# Substitutions in an antibody Fv against a TIGR04076 family protein

Target, a TIGR04076 family protein from Candidatus Thorarchaeota: MKGRVKITVIKTFSPEEVFGHEILRDGKPIQACSYEVGEEFIMDHHLNRPKEFCGQAWHDLYNTLMIYYYGGDYDYPEPGVTYQPCSDGIRPVIFKIEKMRE

Starting Fv, numbered sequentially along each chain: VH: EVQLQQSGPELVKPGASVKISCKTSGYTVEDHITYWVKQSLGKSLEWIGGNLPNLDYKTYKQFFKGKATLTVDKSSSTAYMELRSLTSEDSAVYYCARASIDSRGTLKFWGQGTSVTVSS VL: DIVMTQSQKFMSTSVGDRVSVTCKSSQNVDIYLAWYQQKPGQSPKALIYSADDRFSGVPDHFTGSGSGTDFTLTISNVQSADLAEYFCQQGKNASITFGGGTKLEIK

Folding the sequences together gives this model.
């Protein structure tokens, strides 16, 4: 059964949090991703990326979004809900992905 | 429909505390950030902080750390902001608000505002 | 903090005119820019998000444009009901900030 999918930002990590020290690029510390915890985005019935949602994160989540949209379910950690990081290993963001009850 | 209803005007003395309530309906208060915003007379809007209970997430603008305390009572669907050690500079209208979906911090839903006047 | 500057504090116009309210950010905020209308005695009302997307129910004579650091709210065919103050707001990061506001006066 097709259904909309909600993405929620639940945690961001700075490089210092991940590595115990700063990671420099061109002499400047890499900063945490600028998402705020609690920001919500919906993949609707057109399967389009919301304009303010990062394209790289969309790509990282896309397989799960499609599975959930078309009625699939990992059933882990619970029915209709899963969690995935973005692919940035230096300043990761953790997303909650959940089926919307229609 | 989403609604935020704030408590009424407050006239208080310097040094006192005030607690503003923001009763919500049309959504689950603990699943969304409740934002708080200050607007002094003739001035722009100033973000104070936000509270998202289900993720134990509270954030404050640096200036308001120690001045403002944000809480939520899930059973009454009510968010609160307490302001302590009031001075005349705290006289303002205070709003609670909730962001829209698909935006990063755009505040679509607003309470009606609570006027706080600190008299000396 | 990202500073949002609205260089015009007051603008005077007539019904039927076109007016542009400008907003400049101290840093690149990409498209994460919102516009608000606040009428006297009322809460702010969100008009535009993502720099140029209107919220449902917002009249189509309000048009947002820009990206990066320079943004414009254009009000075409100004109505007497557009008497209000207009604020921009960046959402690039969690520490959201607002512009100083532009009061639109109708002659």
């Amino acid at each position: 059964m097709k259904g909309r999918v909600k993405i929620t930002v639940i945690k961001t990590f700075s490089p210092e949090e991940v590595f115990g020290h700063e990671i420099l690029r061109d002499g400047k510390p890499i900063q945490a991703c600028s998402y705020e915890v609690g920001e919500e985005f919906i993949m609707d019935h057109h399967l389009n990326r919301p304009k303010e949602f990062c394209g790289q994160a969309w790509h990282d989540l896309y397989n799960t979004l499609m599975i959930y949209y078309y009625g699939g379910d990992y059933d882990y950690p619970e029915p209709g809900v899963t969690y995935q990081p973005c692919s940035d290993g230096i300043r990761p963001v953790i997303f909650k992905i959940e089926k919307m009850r229609e | 429909e989403v609604q935020l209803q704030q408590s009424g005007p407050e006239l208080v003395k310097p040094g006192a505390s005030v607690k503003i309530s923001c009763k919500t309906s049309g959504y689950t208060v603990e699943d969304h950030i409740t934002y708080w915003v200050k607007q002094s007379l003739g001035k722009s809007l100033e973000w104070i902080g936000g509270n998202l209970p289900n993720l134990d997430y509270k954030t404050y603008k640096q200036f308001f750390k120690g001045k403002a305390t944000l809480t939520v009572d899930k059973s009454s669907s009510t968010a609160y902001m307490e302001l302590r050690s009031l001075t005349s500079e705290d006289s303002a209208v205070y709003y609670c608000a909730r962001a829209s979906i698909d935006s990063r911090g755009t505040l679509k839903f607003w309470g009606q505002g609570t006027s706080v006047t600190v008299s000396s | 903090d990202i500073v949002m500057t609205q260089s015009q504090k007051f603008m005077s116009t007539s019904v039927g005119d076109r007016v542009s309210v400008t907003c400049k950010s101290s840093q690149n905020v990409d498209i994460y820019l919102a516009w608000y209308q606040q009428k006297p005695g009322q809460s702010p009302k969100a008009l535009i998000y993502s720099a140029d997307d209107r919220f449902s129910g917002v009249p189509d004579h309000f048009t947002g444009s820009g990206s990066g650091t320079d943004f414009t709210l254009t009000i075409s065919n100004v109505q007497s009901a557009d008497l209000a103050e207009y604020f921009c707001q960046q959402g690039k990061n969690a520490s959201i900030t607002f512009g100083g506001g532009t009061k639109l006066e109708i002659k």

The site centred on a target loop, Ser34 to Val37, and the following strand, Gly38 to Ile42, flanked by Ile10 and a second loop carrying Pro50, Lys51 and Glu52. The heavy chain covered most of this acidic surface, while the light chain mainly met Lys51 and Glu52. All structures and outcomes here were computed, and no affinity was measured.

## Light-chain I31G and D52N

With light-chain I31G and D52N, the mutant was predicted to bind far less well than the starting design, the running best. Ile31 had lain against target Lys51, and Asp52 had formed a salt bridge with it. The mutant had no reliable pose, but losing both the packing and the charge plausibly loosened that grip.

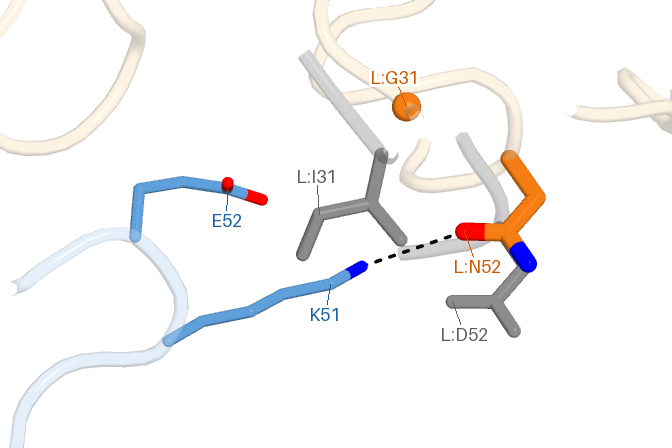
Light-chain I31G and D52N near target Lys51 and Glu52, with old side chains gray, new ones orange and target residues blue. Only one of the repeated predictions is pictured each time, with dashes for its possible hydrogen bonds; the discussion ignores those that don't recur across predictions.

## Heavy-chain D102Q and light-chain I31Y

Heavy-chain D102Q with light-chain I31Y amounted to a large downgrade in predicted binding. Asp102 had paired its backbone with target Glu40, hydrogen-bonded to the Ile42 backbone and touched Pro50. Longer side chains might have fitted poorly here or beside target Lys51, though no dependable pose emerged to show it.

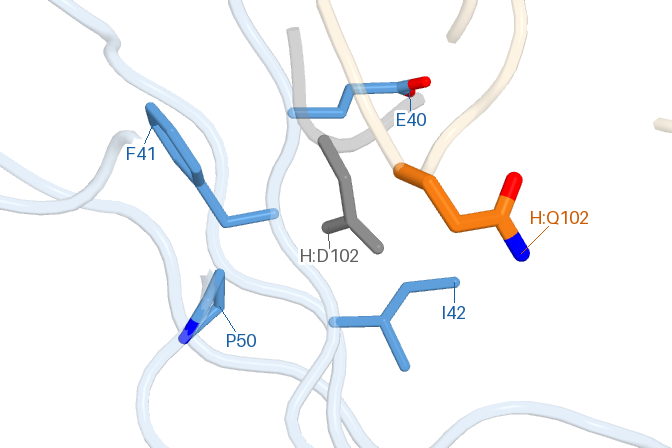
Heavy-chain D102Q beside target Glu40, Phe41, Ile42 and Pro50.

## Heavy-chain Y57F and light-chain D52Q

The mutant with heavy-chain Y57F and light-chain D52Q seemed, in the prediction, to bind less strongly than the running best. Tyr57 had hydrogen-bonded to target Glu36 and rested against Glu36 and Val37. Phenylalanine lacks its hydroxyl, and glutamine lacks the charge that paired with target Lys51. The pose was uncertain, and either loss could have mattered.

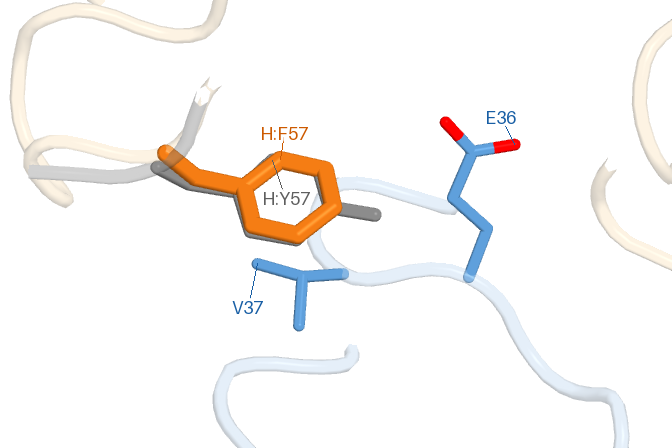
Heavy-chain Y57F beside target Glu36 and Val37.

## Heavy-chain D31N, Y35E and S103I

Heavy-chain D31N, Y35E and S103I left the running best as much the better predicted binder. Asp31 had made no persistent contact and Ser103 only grazed the target, but Tyr35 had hydrogen-bonded to target Glu36. Repulsion between two glutamates was a reasonable suspicion, although the mutant could not be placed confidently.

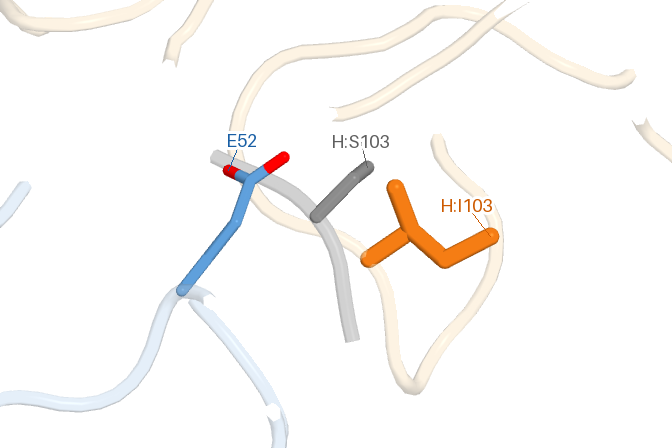
Heavy-chain S103I, overlaid on the earlier design's pose, near target Glu52.

## Heavy-chain A99L, D102N and G105K

Heavy-chain A99L, D102N and G105K made a large upgrade to predicted binding, and all were carried forward in the new running best. Leu99 reached target Glu36, where alanine had made no lasting contact. Asn102 kept the contacts of aspartate without its charge. Lys105, replacing a glycine that only brushed target Glu39, lay along Glu36 and hydrogen-bonded to the Ser34 backbone and, through its own backbone, to Glu39.

Heavy-chain Arg98 also gained a salt bridge to target Glu40, while heavy-chain His32 lost its hydrogen bond there. Fuller packing and a more positive CDR-H3 probably suited the acidic site, but no substitution could be credited alone.

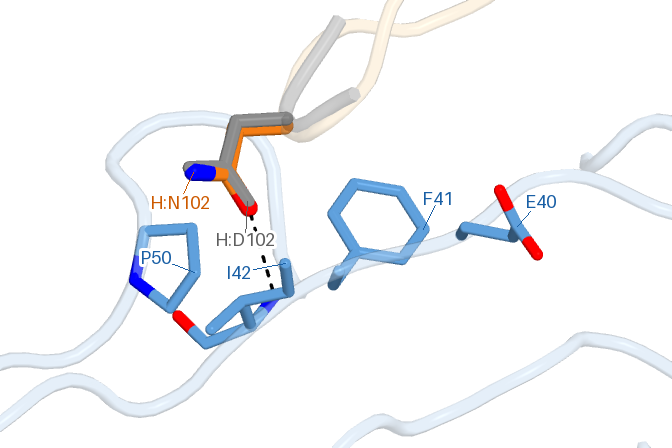
Heavy-chain D102N beside target Glu40, Phe41, Ile42 and Pro50.

## Heavy-chain L55A, I101Y and N102Y

The heavy-chain L55A, I101Y and N102Y mutant was expected to bind much less strongly than the running best. Ala55 no longer reached target Ile10. Tyr101 preserved the packing against target Glu40 and Ile42, but Tyr102 lost the hydrogen bonds to their backbones, suggesting that a ring was too bulky there. Heavy-chain Ile33 and Tyr35 also let go of target Glu36.

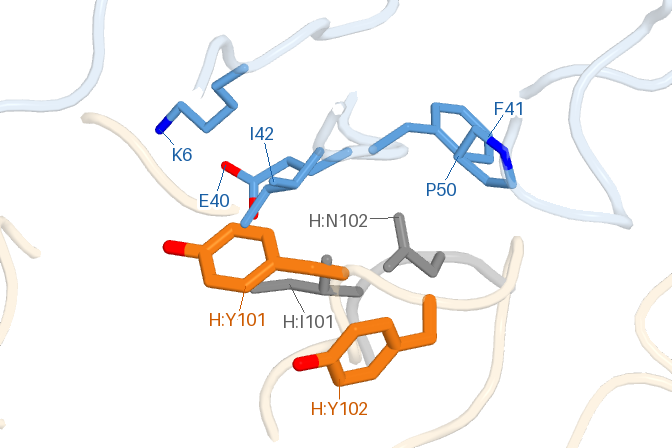
Heavy-chain I101Y and N102Y near target Glu40, Phe41, Ile42 and Pro50.

## Heavy-chain I33T and L55F

Against heavy-chain I33T and L55F, the running best remained by far the better modelled binder. Position 33 traded packing on target Glu36 for a hydrogen bond to the Val37 backbone, and Phe55 touched Val37 as well as Ile10. Meanwhile heavy-chain Arg98 lost its salt bridge and Leu99 left Glu36. Those losses may have outweighed the gains, which included a salt bridge from heavy-chain Lys105 to target Glu39.

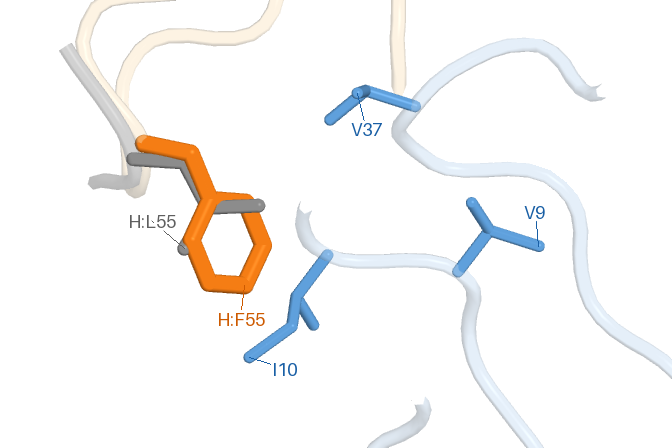
Heavy-chain L55F beside target Val9, Ile10 and Val37.

## Heavy-chain R104I and light-chain Y32L

Heavy-chain R104I with light-chain Y32L was an upgrade to predicted binding, and the pair was carried forward in the new running best. Ile104 gave up arginine's hydrogen bonds to target Tyr35 and the Glu52 backbone, but kept its own backbone bond to Glu52 and nestled against Ser34, Tyr35, Glu39 and Glu52. Leu32 touched Glu52 as tyrosine had, and heavy-chain Leu99 added contact with Glu39. Fit perhaps mattered more than charge at position 104, though the substitutions were never separated.

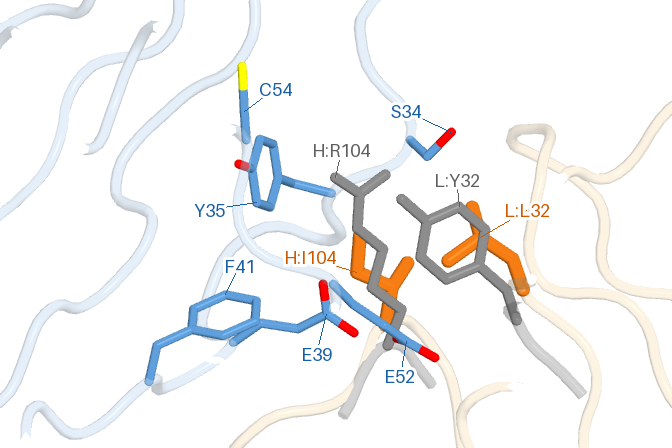
Heavy-chain R104I and light-chain Y32L near target Ser34, Tyr35, Glu39 and Glu52.

## Heavy-chain N102D, S103D and I104S

The heavy-chain N102D, S103D and I104S mutant appeared to bind far more weakly than the running best, and its predicted pose was unreliable. Two carboxylates had been introduced near target Glu39, Glu40 and Glu52, and serine offered little of isoleucine's packing surface. Aspartate at 102 had bonded to the strand in the starting model, so it was unlikely to be the whole explanation.

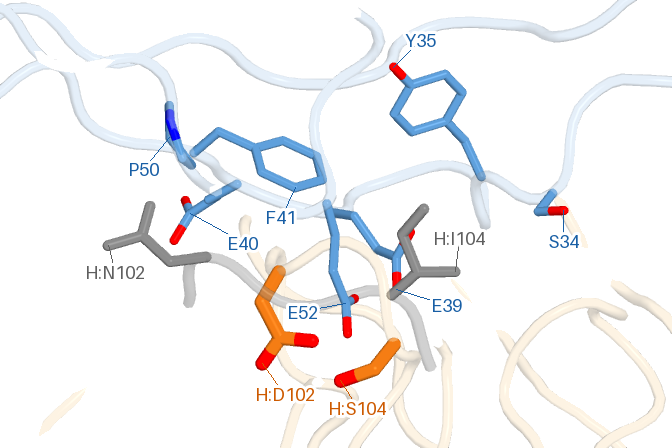
Heavy-chain N102D and I104S, overlaid on the earlier design's pose, near target Tyr35, Glu39, Glu40 and Glu52.

## Heavy-chain Y35R and S103W

Heavy-chain Y35R and S103W left the running best well ahead in predicted binding. Arg35 formed a salt bridge with target Glu36, but tyrosine's packing on that residue disappeared, as did that of heavy-chain Leu99. Trp103 only skimmed target Glu52. The charge pair apparently could not make up for the lost packing or the added bulk.

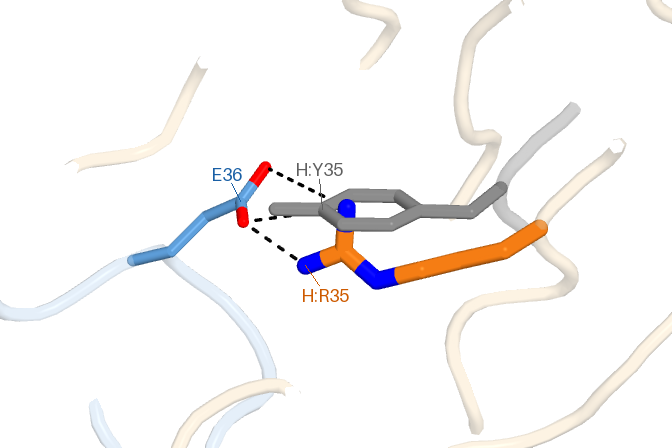
Heavy-chain Y35R beside target Glu36.

## Heavy-chain Y57H and light-chain K92T

Heavy-chain Y57H with light-chain K92T was roughly neutral for predicted binding and was not kept. His57 preserved the hydrogen bond to target Glu36 and the contact with Val37, though not the packing on Glu36. Thr92 still bonded to target Ser34 through its backbone, which presumably made the side chain less important.

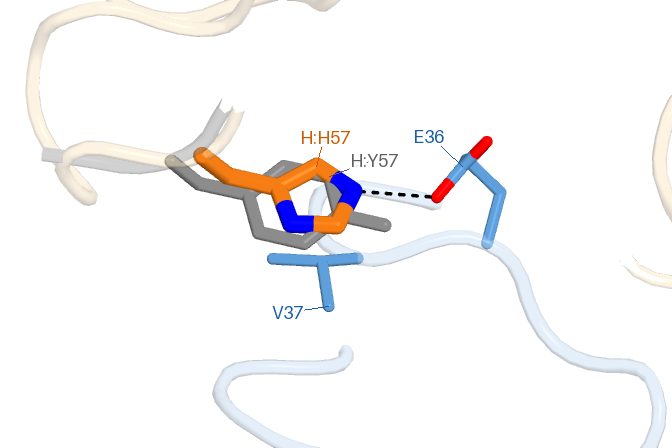
Heavy-chain Y57H beside target Glu36 and Val37.

## Heavy-chain L52S and S103Y

The heavy-chain L52S and S103Y mutant was computed to bind much less strongly than the running best. Ser52 lost leucine's contact with target Val37, and heavy-chain Leu55 shifted from Ile10 to Val37. Tyr103 stayed as marginal to the interface as serine had been. Thinner hydrophobic cover over Val37 and Ile10 was one plausible cause.

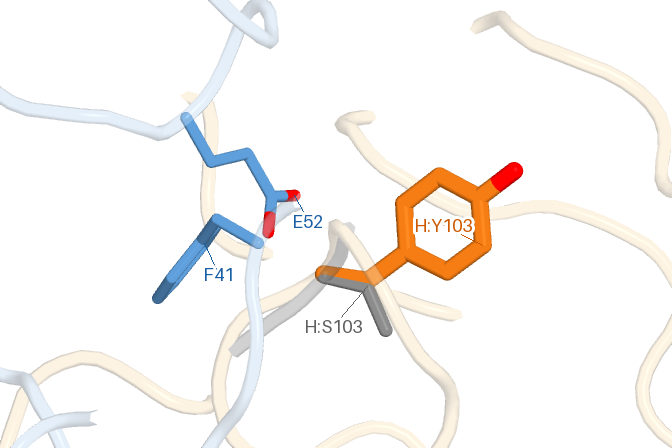
Heavy-chain S103Y near target Phe41 and Glu52.

## Heavy-chain Y57F and light-chain S50N

With heavy-chain Y57F and light-chain S50N, the running best stayed much the better predicted binder. Ser50 had sat against target Lys51 and Glu52, hydrogen-bonding to Glu52 through both side chain and backbone. Asparagine may have crowded that arrangement while phenylalanine removed a donor for target Glu36, but there was no trustworthy pose to inspect.

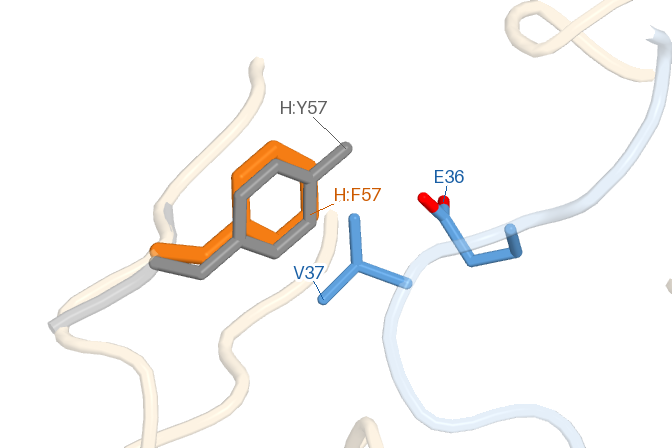
Heavy-chain Y57F, overlaid on the earlier design's pose, beside target Glu36 and Val37.

## Heavy-chain L52F and R98N

Heavy-chain L52F and R98N were a steep downgrade to modelled binding. Phe52 extended the contact with target Val37 to Glu36 and Gly38, whereas Asn98 lost the salt bridge to Glu40 and made no stable replacement. The missing charge pair was the more visible cost, although a poor fit of the ring could not be excluded.

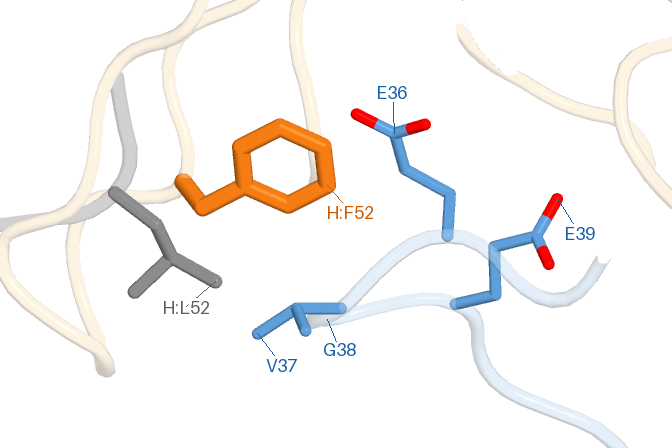
Heavy-chain L52F beside target Glu36, Val37, Gly38 and Glu39.

## Heavy-chain Y57F and S103N

The heavy-chain Y57F and S103N mutant was predicted to bind far less strongly than the running best, and gave no convincing pose. Ser103's faint contacts offered little explanation. Every mutant carrying Phe57 had fared worse while the His57 mutant held level, pointing to the hydrogen bond with target Glu36, although Y57F was never tried alone.

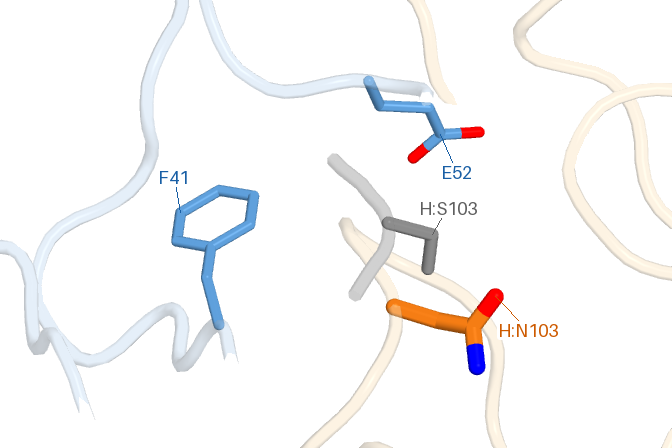
Heavy-chain S103N near target Phe41 and Glu52.

## What the target wants from a binder

The best design carried heavy-chain A99L, D102N, R104I and G105K with light-chain Y32L. It had a confidently modelled interface and was predicted to bind far better than the start.

Final sequence: VH: EVQLQQSGPELVKPGASVKISCKTSGYTVEDHITYWVKQSLGKSLEWIGGNLPNLDYKTYKQFFKGKATLTVDKSSSTAYMELRSLTSEDSAVYYCARLSINSIKTLKFWGQGTSVTVSS VL: DIVMTQSQKFMSTSVGDRVSVTCKSSQNVDILLAWYQQKPGQSPKALIYSADDRFSGVPDHFTGSGSGTDFTLTISNVQSADLAEYFCQQGKNASITFGGGTKLEIK

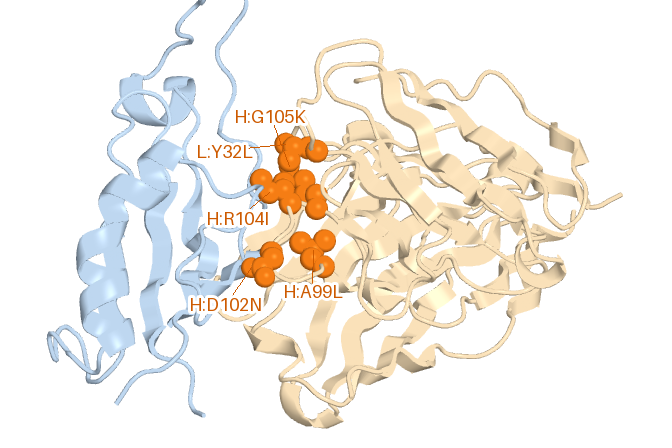
The final complex, with the target pale blue, the binder pale orange and side chains that differ from the start as orange spheres.

On the heavy chain, the predictions favored surrounding target Glu36 with both donors and packing: tyrosine at 35, tyrosine or histidine at 57, and Ile33, Leu99 and Lys105 alongside. Leucines at 52 and 55 covered target Val37 and Ile10. Along the target strand, the preferred arrangement had Arg98 pairing with Glu40, Ile101 against Glu40 and Ile42, a compact Asn102 bonding to the backbone, and a hydrophobic Ile104 beside Tyr35 and Glu39.

On the light chain, the predictions favored keeping Ile31, Asp52 and Asp53 around target Lys51, with a small Ser50 and Leu32 against Glu52.

They argued against adding acidic residues near the target's glutamates, removing the donor at heavy-chain 57, enlarging heavy-chain 102 or replacing heavy-chain Ser103. Because substitutions always came in groups, each of these preferences remained an inference.